# Reading a nanobody interface with FliT

The starting design is a nanobody modelled against FliT, the bacterial chaperone for the flagellar cap protein FliD. All structures and binding effects here are computed, not measured at the bench.

Target: MQVTEELNQINELLRRALDCLLTIPAEDEKTDELVSNLQELVSRRQTLLQALIEEVQSPELLEEQLELTATFEQHAKAIRQQRQELLALRSQNKRQVNVYKSIDANR

Starting design: EVQLVESGGGLVQPGRSLTLSCAASGFSGTIFYAGWYRQAPGKQRELVAAIYDGKLKYADSVKGRFTISRDNAKNSIYLQMNSLRPEDTALYYCAAIIRDGTIRTYWGQGTQVTVSS

Co-folded model of the target and the binder:
């Protein structure tokens, strides 16, 4: 498979994975698997992009791929921030509930 | 407006060294890719060296002789050329892919390097 063809396939998988993660809640346990898959796709994409950079004679051919890189990074950052905030809130609420239950048990 | 300005070209004897500089200005965004290209008469333009994502790439013909570097504070890209050979004679271009609104490729005007005895 040519580098460009594989890169296009990875780009499509990334678009689908990012769209899915932006539309579902980050606290869902199923999102952990999707986030792991996203990270693997990003890693493979970077490897292909490095190979493409060695092959091209004109940097203009890279513009579309680098625009996609910036877009994917922006969406991935948004997902990480959303998840981090929700997991922090979930942790805080768990601690408050446990304190309250401990007080009730001593009544 | 984004501008790339090369300097440091000239006529030198084989075995000598030159340093090319490329000053990038007129933008507030990010340089994603920076590279040096060269074009000899009658030949296609070829990549000499590039920086992307902290990694350096070199054409096989210049490995061990040329070094690309970048100064982010000055938005400058350098090409140290050692052990110059007549086949290095070419017009050398700085290129960068920069986000300033959109992501676009910018080119300098080129600086001539001539290696001749």
């Amino acid at each position: 498979m040519q580098v460009t063809e594989e890169l296009n396939q990875i780009n499509e998988l990334l678009r689908r994975a990012l769209d899915c993660l932006l539309t579902i809640p980050a606290e869902d346990e199923k999102t952990d698997e999707l986030v792991s898959n996203l990270q693997e796709l990003v890693s493979r994409r970077q490897t292909l992009l490095q190979a493409l950079i060695e092959e091209v004679q004109s940097p203009e051919l890279l513009e579309e791929q680098l625009e996609l890189t910036a877009t994917f990074e922006q969406h991935a950052k948004a997902i990480r921030q959303q998840r981090q905030e929700l997991l922090a809130l979930r942790s805080q609420n768990k601690r408050q509930v446990n304190v309250y239950k401990s007080i009730d048990a001593n009544r | 407006e984004v501008q790339l300005v090369e300097s440091g070209g000239g006529l030198v004897q084989p075995g000598r060294s030159l340093t090319l500089s490329c000053a990038a200005s007129g933008f507030s965004g990010t340089i994603f890719y920076a590279g040096w290209y060269r074009q000899a008469p009658g030949k296609q333009r070829e990549l000499v060296a590039a920086i992307y994502d902290g990694k350096l790439k070199y054409a096989d013909s210049v490995k061990g002789r040329f070094t690309i570097s970048r100064d982010n504070a000055k938005n400058s890209i350098y090409l140290q050329m050692n052990s110059l050979r007549p086949e290095d004679t070419a017009l050398y271009y700085c290129a960068a892919i920069i986000r300033d609104g959109t992501i676009r490729t910018y080119w300098g005007q080129g600086t001539q390097v001539t290696v001749s005895s």

Numbering is sequential along each chain, with no antibody scheme applied.

The nanobody lies across two helical stretches of FliT. Its CDR1 residues Phe32 and Tyr33, CDR2 residue Tyr52 and CDR3 residues Ile97 and Ile103 cover a hydrophobic patch formed by target Leu49, Ile53, Pro59, Leu62 and Leu66. Framework Tyr37 and Trp107 also rest on that proline. Nearby, binder Lys57, Ile103, Thr105 and Trp107 make polar contacts with target Glu54, Glu67, Glu63 and Glu60, respectively.

Every swap is made in the binder, on the running best, which is initially this design.

## 1. Ile103→Lys

In CDR3, Ile103 lies against target Leu66 and Glu67, with a backbone hydrogen bond to the latter. With lysine here, predicted affinity worsens. The mutant cannot be placed reliably, but a charged side chain plausibly covers the leucine poorly, even with glutamates nearby.

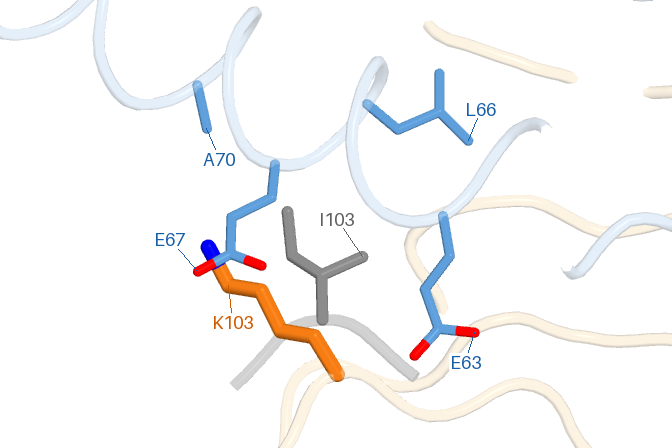
Ile103→Lys, with the old side chain gray, the new one orange, and target Glu63, Leu66 and Glu67 blue. In every panel, a dashed line is a polar contact in that particular model; the text goes by what most predictions agree on, which may be fewer bonds.

## 2. Lys57→Arg

Lys57 in CDR2 forms a salt bridge with target Glu54. The arginine mutant's modelled interaction roughly keeps the strength of the running best. Arginine makes the same bridge and finds no new partner, which probably explains the tie. Lysine stays.

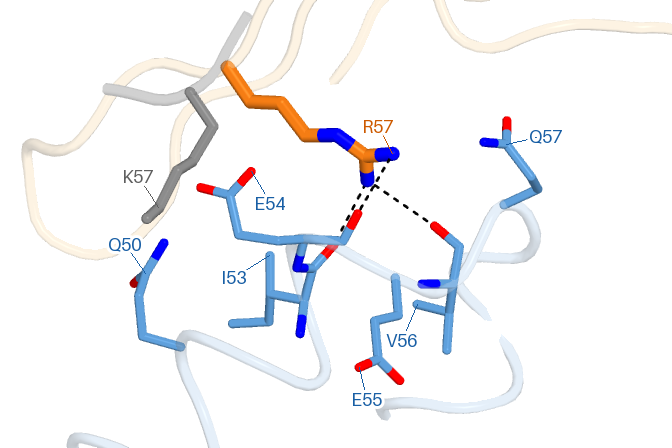
Lys57→Arg near target Gln50, Ile53 and Glu54.

## 3. Tyr52→Asn

Tyr52 in CDR2 touches target Leu49, Gln50, Ile53 and Leu66. Per the model, asparagine probably lowers affinity. No dependable binding geometry emerges; a small polar amide presumably cannot replace a ring spread over this largely nonpolar surface.

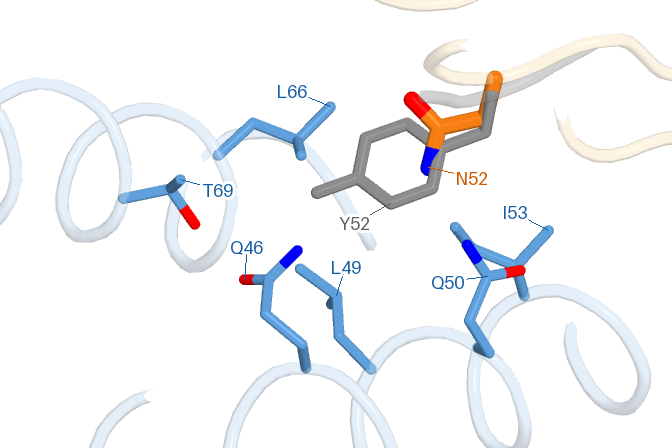
Tyr52→Asn, overlaid on the earlier pose, among target Leu49, Gln50, Ile53 and Leu66.

## 4. Thr105→His

Thr105 in CDR3 rests on target Pro59 and Glu60 and makes side-chain and backbone hydrogen bonds with Glu63. Following the swap to histidine, the complex is predicted to be less stable. Its contacts are uncertain, but the bulky ring may be unable to bond where threonine's hydroxyl does.

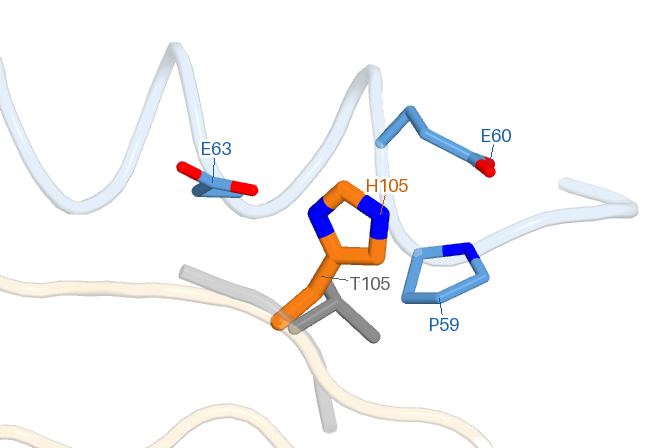
Thr105→His beside target Pro59, Glu60 and Glu63.

## 5. Thr105→Ile

Isoleucine keeps threonine's branching but lacks the hydroxyl that bonds to target Glu63. Computed affinity worsens. This mutant also has no trustworthy pose, though the two swaps together suggest that small size and a hydroxyl suit the position. The starting design remains the running best.

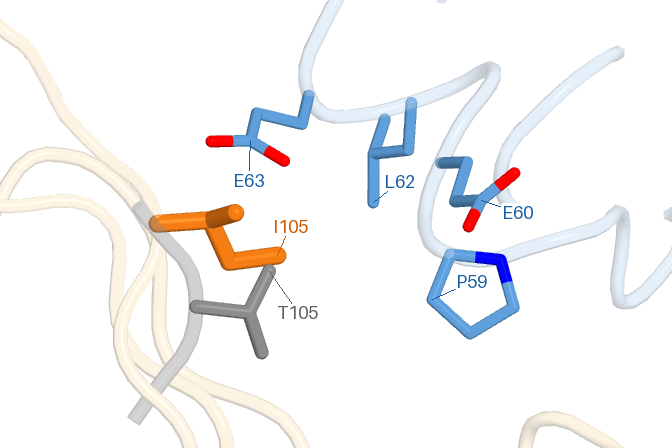
Thr105→Ile beside target Pro59, Glu60, Leu62 and Glu63.

## 6. Lys57→His

This swap replaces the CDR2 lysine paired with target Glu54 with a compact, mostly neutral ring. The predicted interaction gains greatly in strength, and the mutant becomes the running best.

His57 hydrogen-bonds to target Gln50 and Glu54 while lying against both and against Ile53. A ring that offers polar bonds and surface coverage together appears to be worth more here than a salt bridge from a flexible chain.

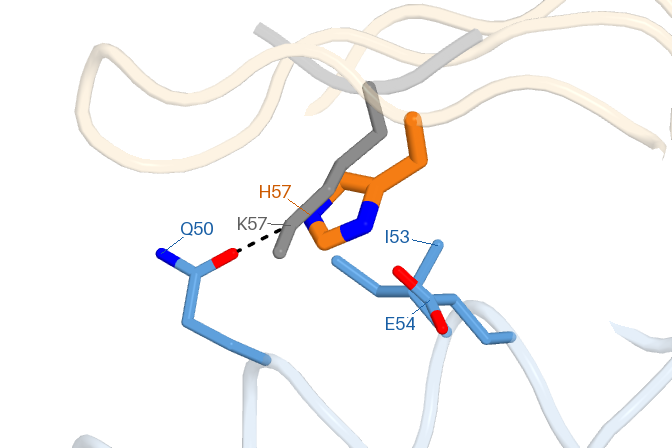
Lys57→His with target Gln50, Ile53 and Glu54.

## 7. Ala50→Trp, Tyr52→Asp, Ala95→Tyr and Ile103→Lys

Ala50 (CDR2) and Ala95 (CDR3) only graze target Ile53 and Pro59, respectively, while binder Tyr52 and Ile103 both cover target Leu66. Per the model, these swaps together lower affinity sharply. The mutant has no reliable placement. Crowding at the alanine sites and charges on the hydrophobic patch are both plausible causes, and no one swap can be singled out.

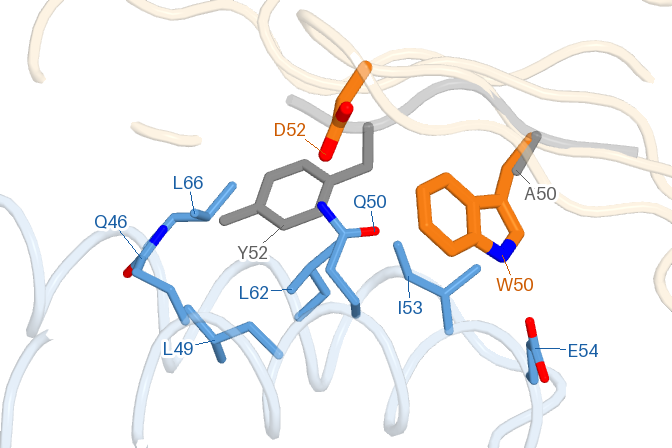
Tyr52→Asp and Ala50→Trp, overlaid on the earlier pose, near target Leu49, Ile53, Leu62 and Leu66.

## 8. Tyr33→Phe

Tyr33 in CDR1 sits against target Ile53, Pro59 and Leu62. Following removal of its hydroxyl, the modelled complex is more stable, so Phe33 joins the running best. The ring touches the same residues, leaving the gain unexplained and possibly specific to this background.

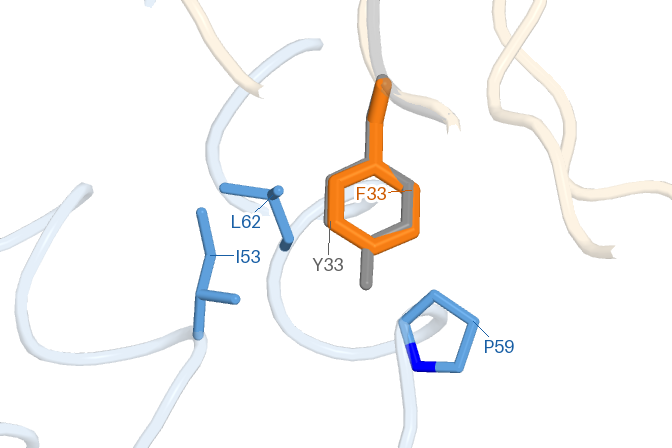
Tyr33→Phe against target Ile53, Pro59 and Leu62.

## 9. Ile103→Leu

Leucine shifts the branch point of the CDR3 side chain that meets target Leu66 and Glu67. Predicted affinity worsens greatly, and isoleucine stays.

Leu103 touches target Glu63, Leu66 and Glu67, but the backbone hydrogen bond to Glu67 is gone. Also lost are contacts the running best has acquired elsewhere: backbone bonds from binder Leu47 to target Gln57 and from binder Tyr52 to target Gln50, and that tyrosine's contact with target Leu62. A small change of shape seems to alter how the whole nanobody sits.

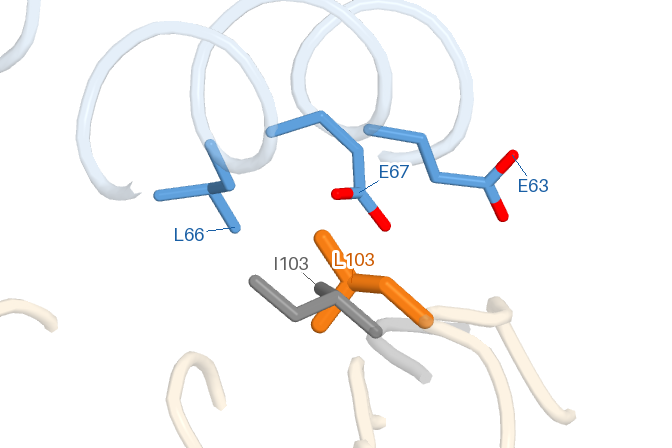
Ile103→Leu beside target Glu63, Leu66 and Glu67.

## 10. Ser28→Thr, Phe32→Leu, Phe33→Tyr and Tyr52→Phe

In CDR1, Ser28 makes no lasting contact, Phe32 touches target Leu66, and Phe33 meets target Ile53, Pro59 and Leu62. Tyr52 in CDR2 spans both helical stretches. The mutant's computed interaction gains strength over the running best, and all four swaps carry forward.

Each position keeps its partners, so the contacts do not reveal which swap helps. Phe52 retains the backbone bond to target Gln50, suggesting that the tyrosine hydroxyl is dispensable there.

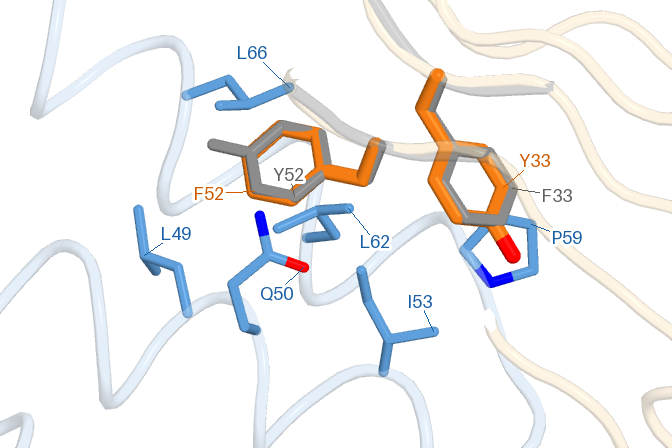
Tyr52→Phe and Phe33→Tyr with target Leu49, Gln50, Ile53, Pro59, Leu62 and Leu66.

## 11. His57→Ile

His57 bonds to target Gln50 and Glu54 and leans on Ile53. Per the model, isoleucine probably lowers affinity. It still touches target Ile53 and Glu54, but its side chain cannot hydrogen-bond, a likely reason for the decline. Binder Leu47 and Phe52 also lose their backbone bonds to the target, and binder Ile97 parts from target Glu63.

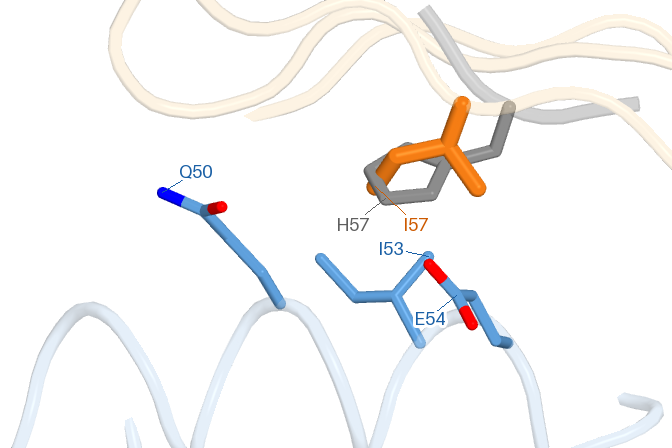
His57→Ile with target Gln50, Ile53 and Glu54.

## 12. Thr30→Ser, Lys55→Arg, His57→Lys and Arg104→Lys

Thr30 (CDR1) has no persistent partner, Lys55 (CDR2) touches target Gln50, His57 bonds to target Gln50 and Glu54, and Arg104 (CDR3) skims target Glu63. Following these swaps, the predicted complex is less stable.

Lys57 forms a salt bridge to target Glu54 but lacks histidine's hydrogen bonds, and both it and binder Leu47 lose touch with target Ile53. The other swapped positions keep their contacts, making position 57 the suspect, though this mutant cannot isolate it.

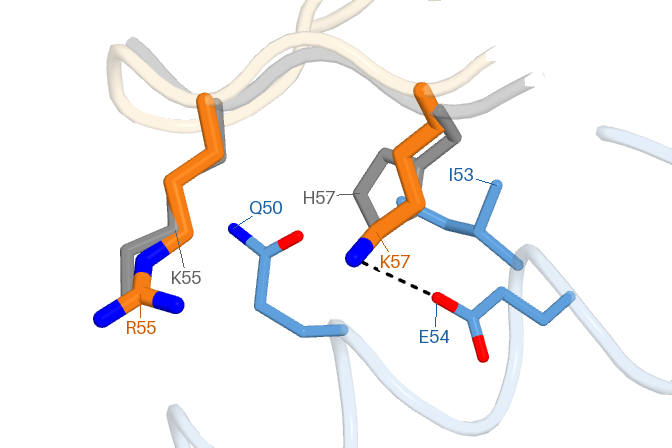
His57→Lys and Lys55→Arg near target Gln50, Ile53 and Glu54.

## 13. Thr30→Ser

Here the only change trims a methyl group from Thr30, which has no regular contact with FliT. Predicted affinity is essentially maintained. Serine likewise stays off the interface, probably leaving little to gain or lose. The running best keeps threonine.

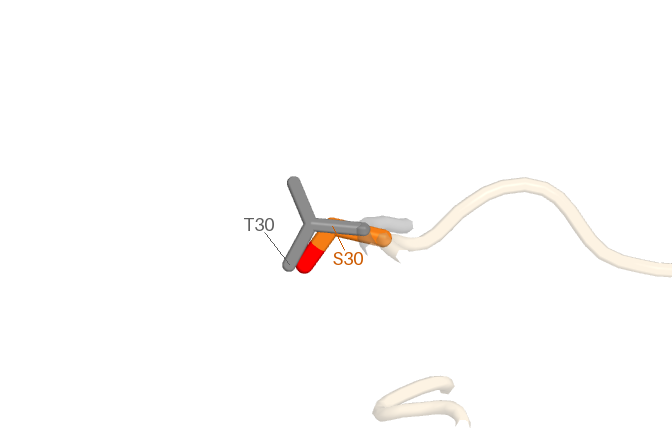
Thr30→Ser, with no target residue near enough to draw.

## 14. Tyr33→Met, Phe52→Val, His57→Asn and Thr105→Tyr

These swaps reach all three CDRs: Tyr33 and Phe52 cover the hydrophobic patch, His57 bonds to target Gln50 and Glu54, and Thr105 bonds to target Glu63. The modelled interaction loses a great deal of strength against the running best. With no credible pose, the cause remains open; losing rings over the patch and adding bulk at position 105 may both contribute.

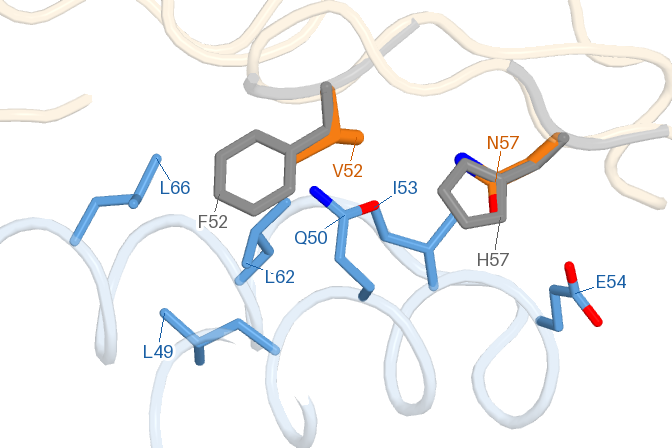
Phe52→Val and His57→Asn, overlaid on the earlier pose, near target Leu49, Gln50, Ile53 and Glu54.

## 15. His57→Lys

Lysine now replaces the histidine bonded to target Gln50 and Glu54, with nothing else changed. Per the model, this probably lowers affinity. Lys57 touches both residues and forms a salt bridge to the glutamate, but gives up histidine's hydrogen bonds and its contact with target Ile53. This swap alone could therefore account for the decline in mutant 12.

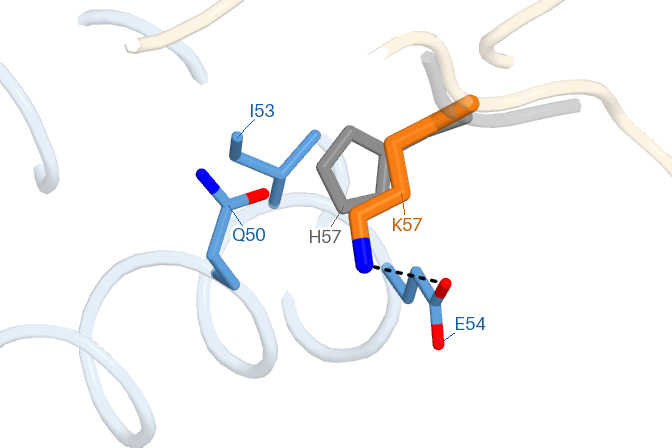
His57→Lys with target Gln50, Ile53 and Glu54.

## 16. Tyr33→Phe

Tyr33, present again since mutant 10, rests on target Ile53, Pro59 and Leu62. Following the swap, the computed complex is about equally stable, so tyrosine stays. The contacts are unchanged and do not explain the difference from mutant 8. The hydroxyl's effect may depend on its neighbours, which now include binder Leu32 and Phe52.

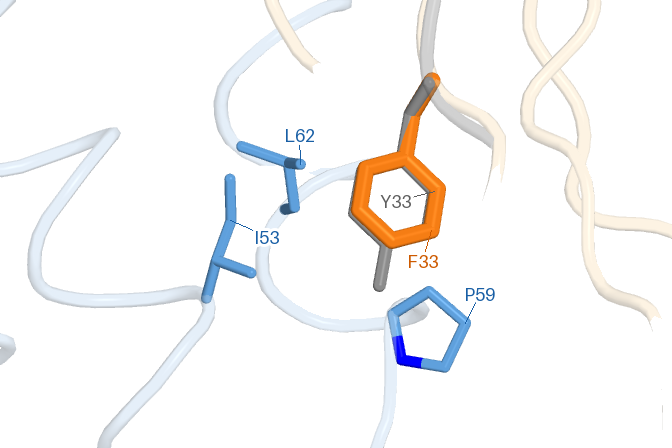
Tyr33→Phe beside target Ile53, Pro59 and Leu62.

## 17. Ala50→Leu

Ala50 in CDR2 just brushes target Ile53. With leucine, predicted affinity worsens. Leu50 does press against that isoleucine, but binder Leu47 loses contact with it, while binder Phe52 and His57 no longer lie against target Leu62 and Gln50, respectively. The extra bulk apparently displaces useful neighbours.

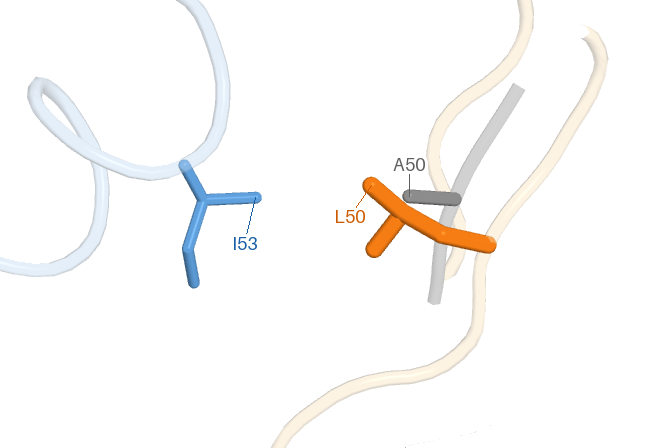
Ala50→Leu beside target Ile53.

## What FliT wants from a binder

The best design overall is mutant 10, which is predicted to bind far better than the start and has a confidently modelled interface. Its net swaps are Ser28→Thr, Phe32→Leu, Tyr52→Phe and Lys57→His.

Final design: EVQLVESGGGLVQPGRSLTLSCAASGFTGTILYAGWYRQAPGKQRELVAAIFDGKLHYADSVKGRFTISRDNAKNSIYLQMNSLRPEDTALYYCAAIIRDGTIRTYWGQGTQVTVSS

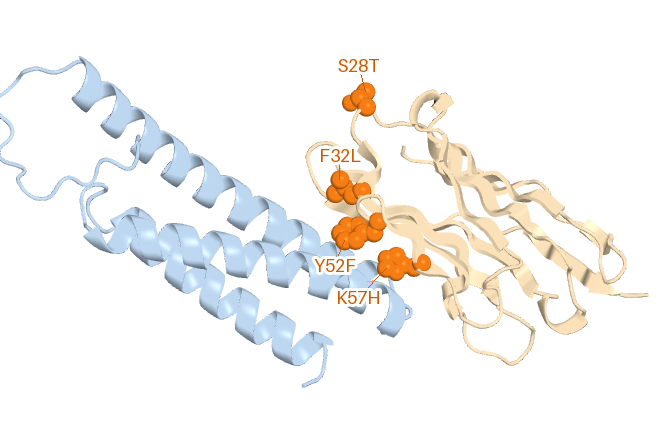
The final complex, with FliT pale blue, the nanobody pale orange and side chains that differ from the start as orange spheres.

The predictions favor nonpolar cover over target Leu49, Ile53, Pro59, Leu62 and Leu66. On the binder, that means phenylalanine or tyrosine at positions 33 and 52 and isoleucine at 103, supported by Leu32, Ile97 and framework Tyr37, Leu47 and Trp107.

At the polar rim, they favor histidine at binder position 57, bonding to target Gln50 and Glu54 while covering Ile53, and threonine at 105, bonding to target Glu63. Binder position 50 fares best kept small.

The predictions argue against small polar or charged residues at 52, lysine or even leucine at 103, and added bulk at 50 or 105. Although this face of FliT is rich in glutamates, they favor close fit and hydrogen bonding over positive charge alone.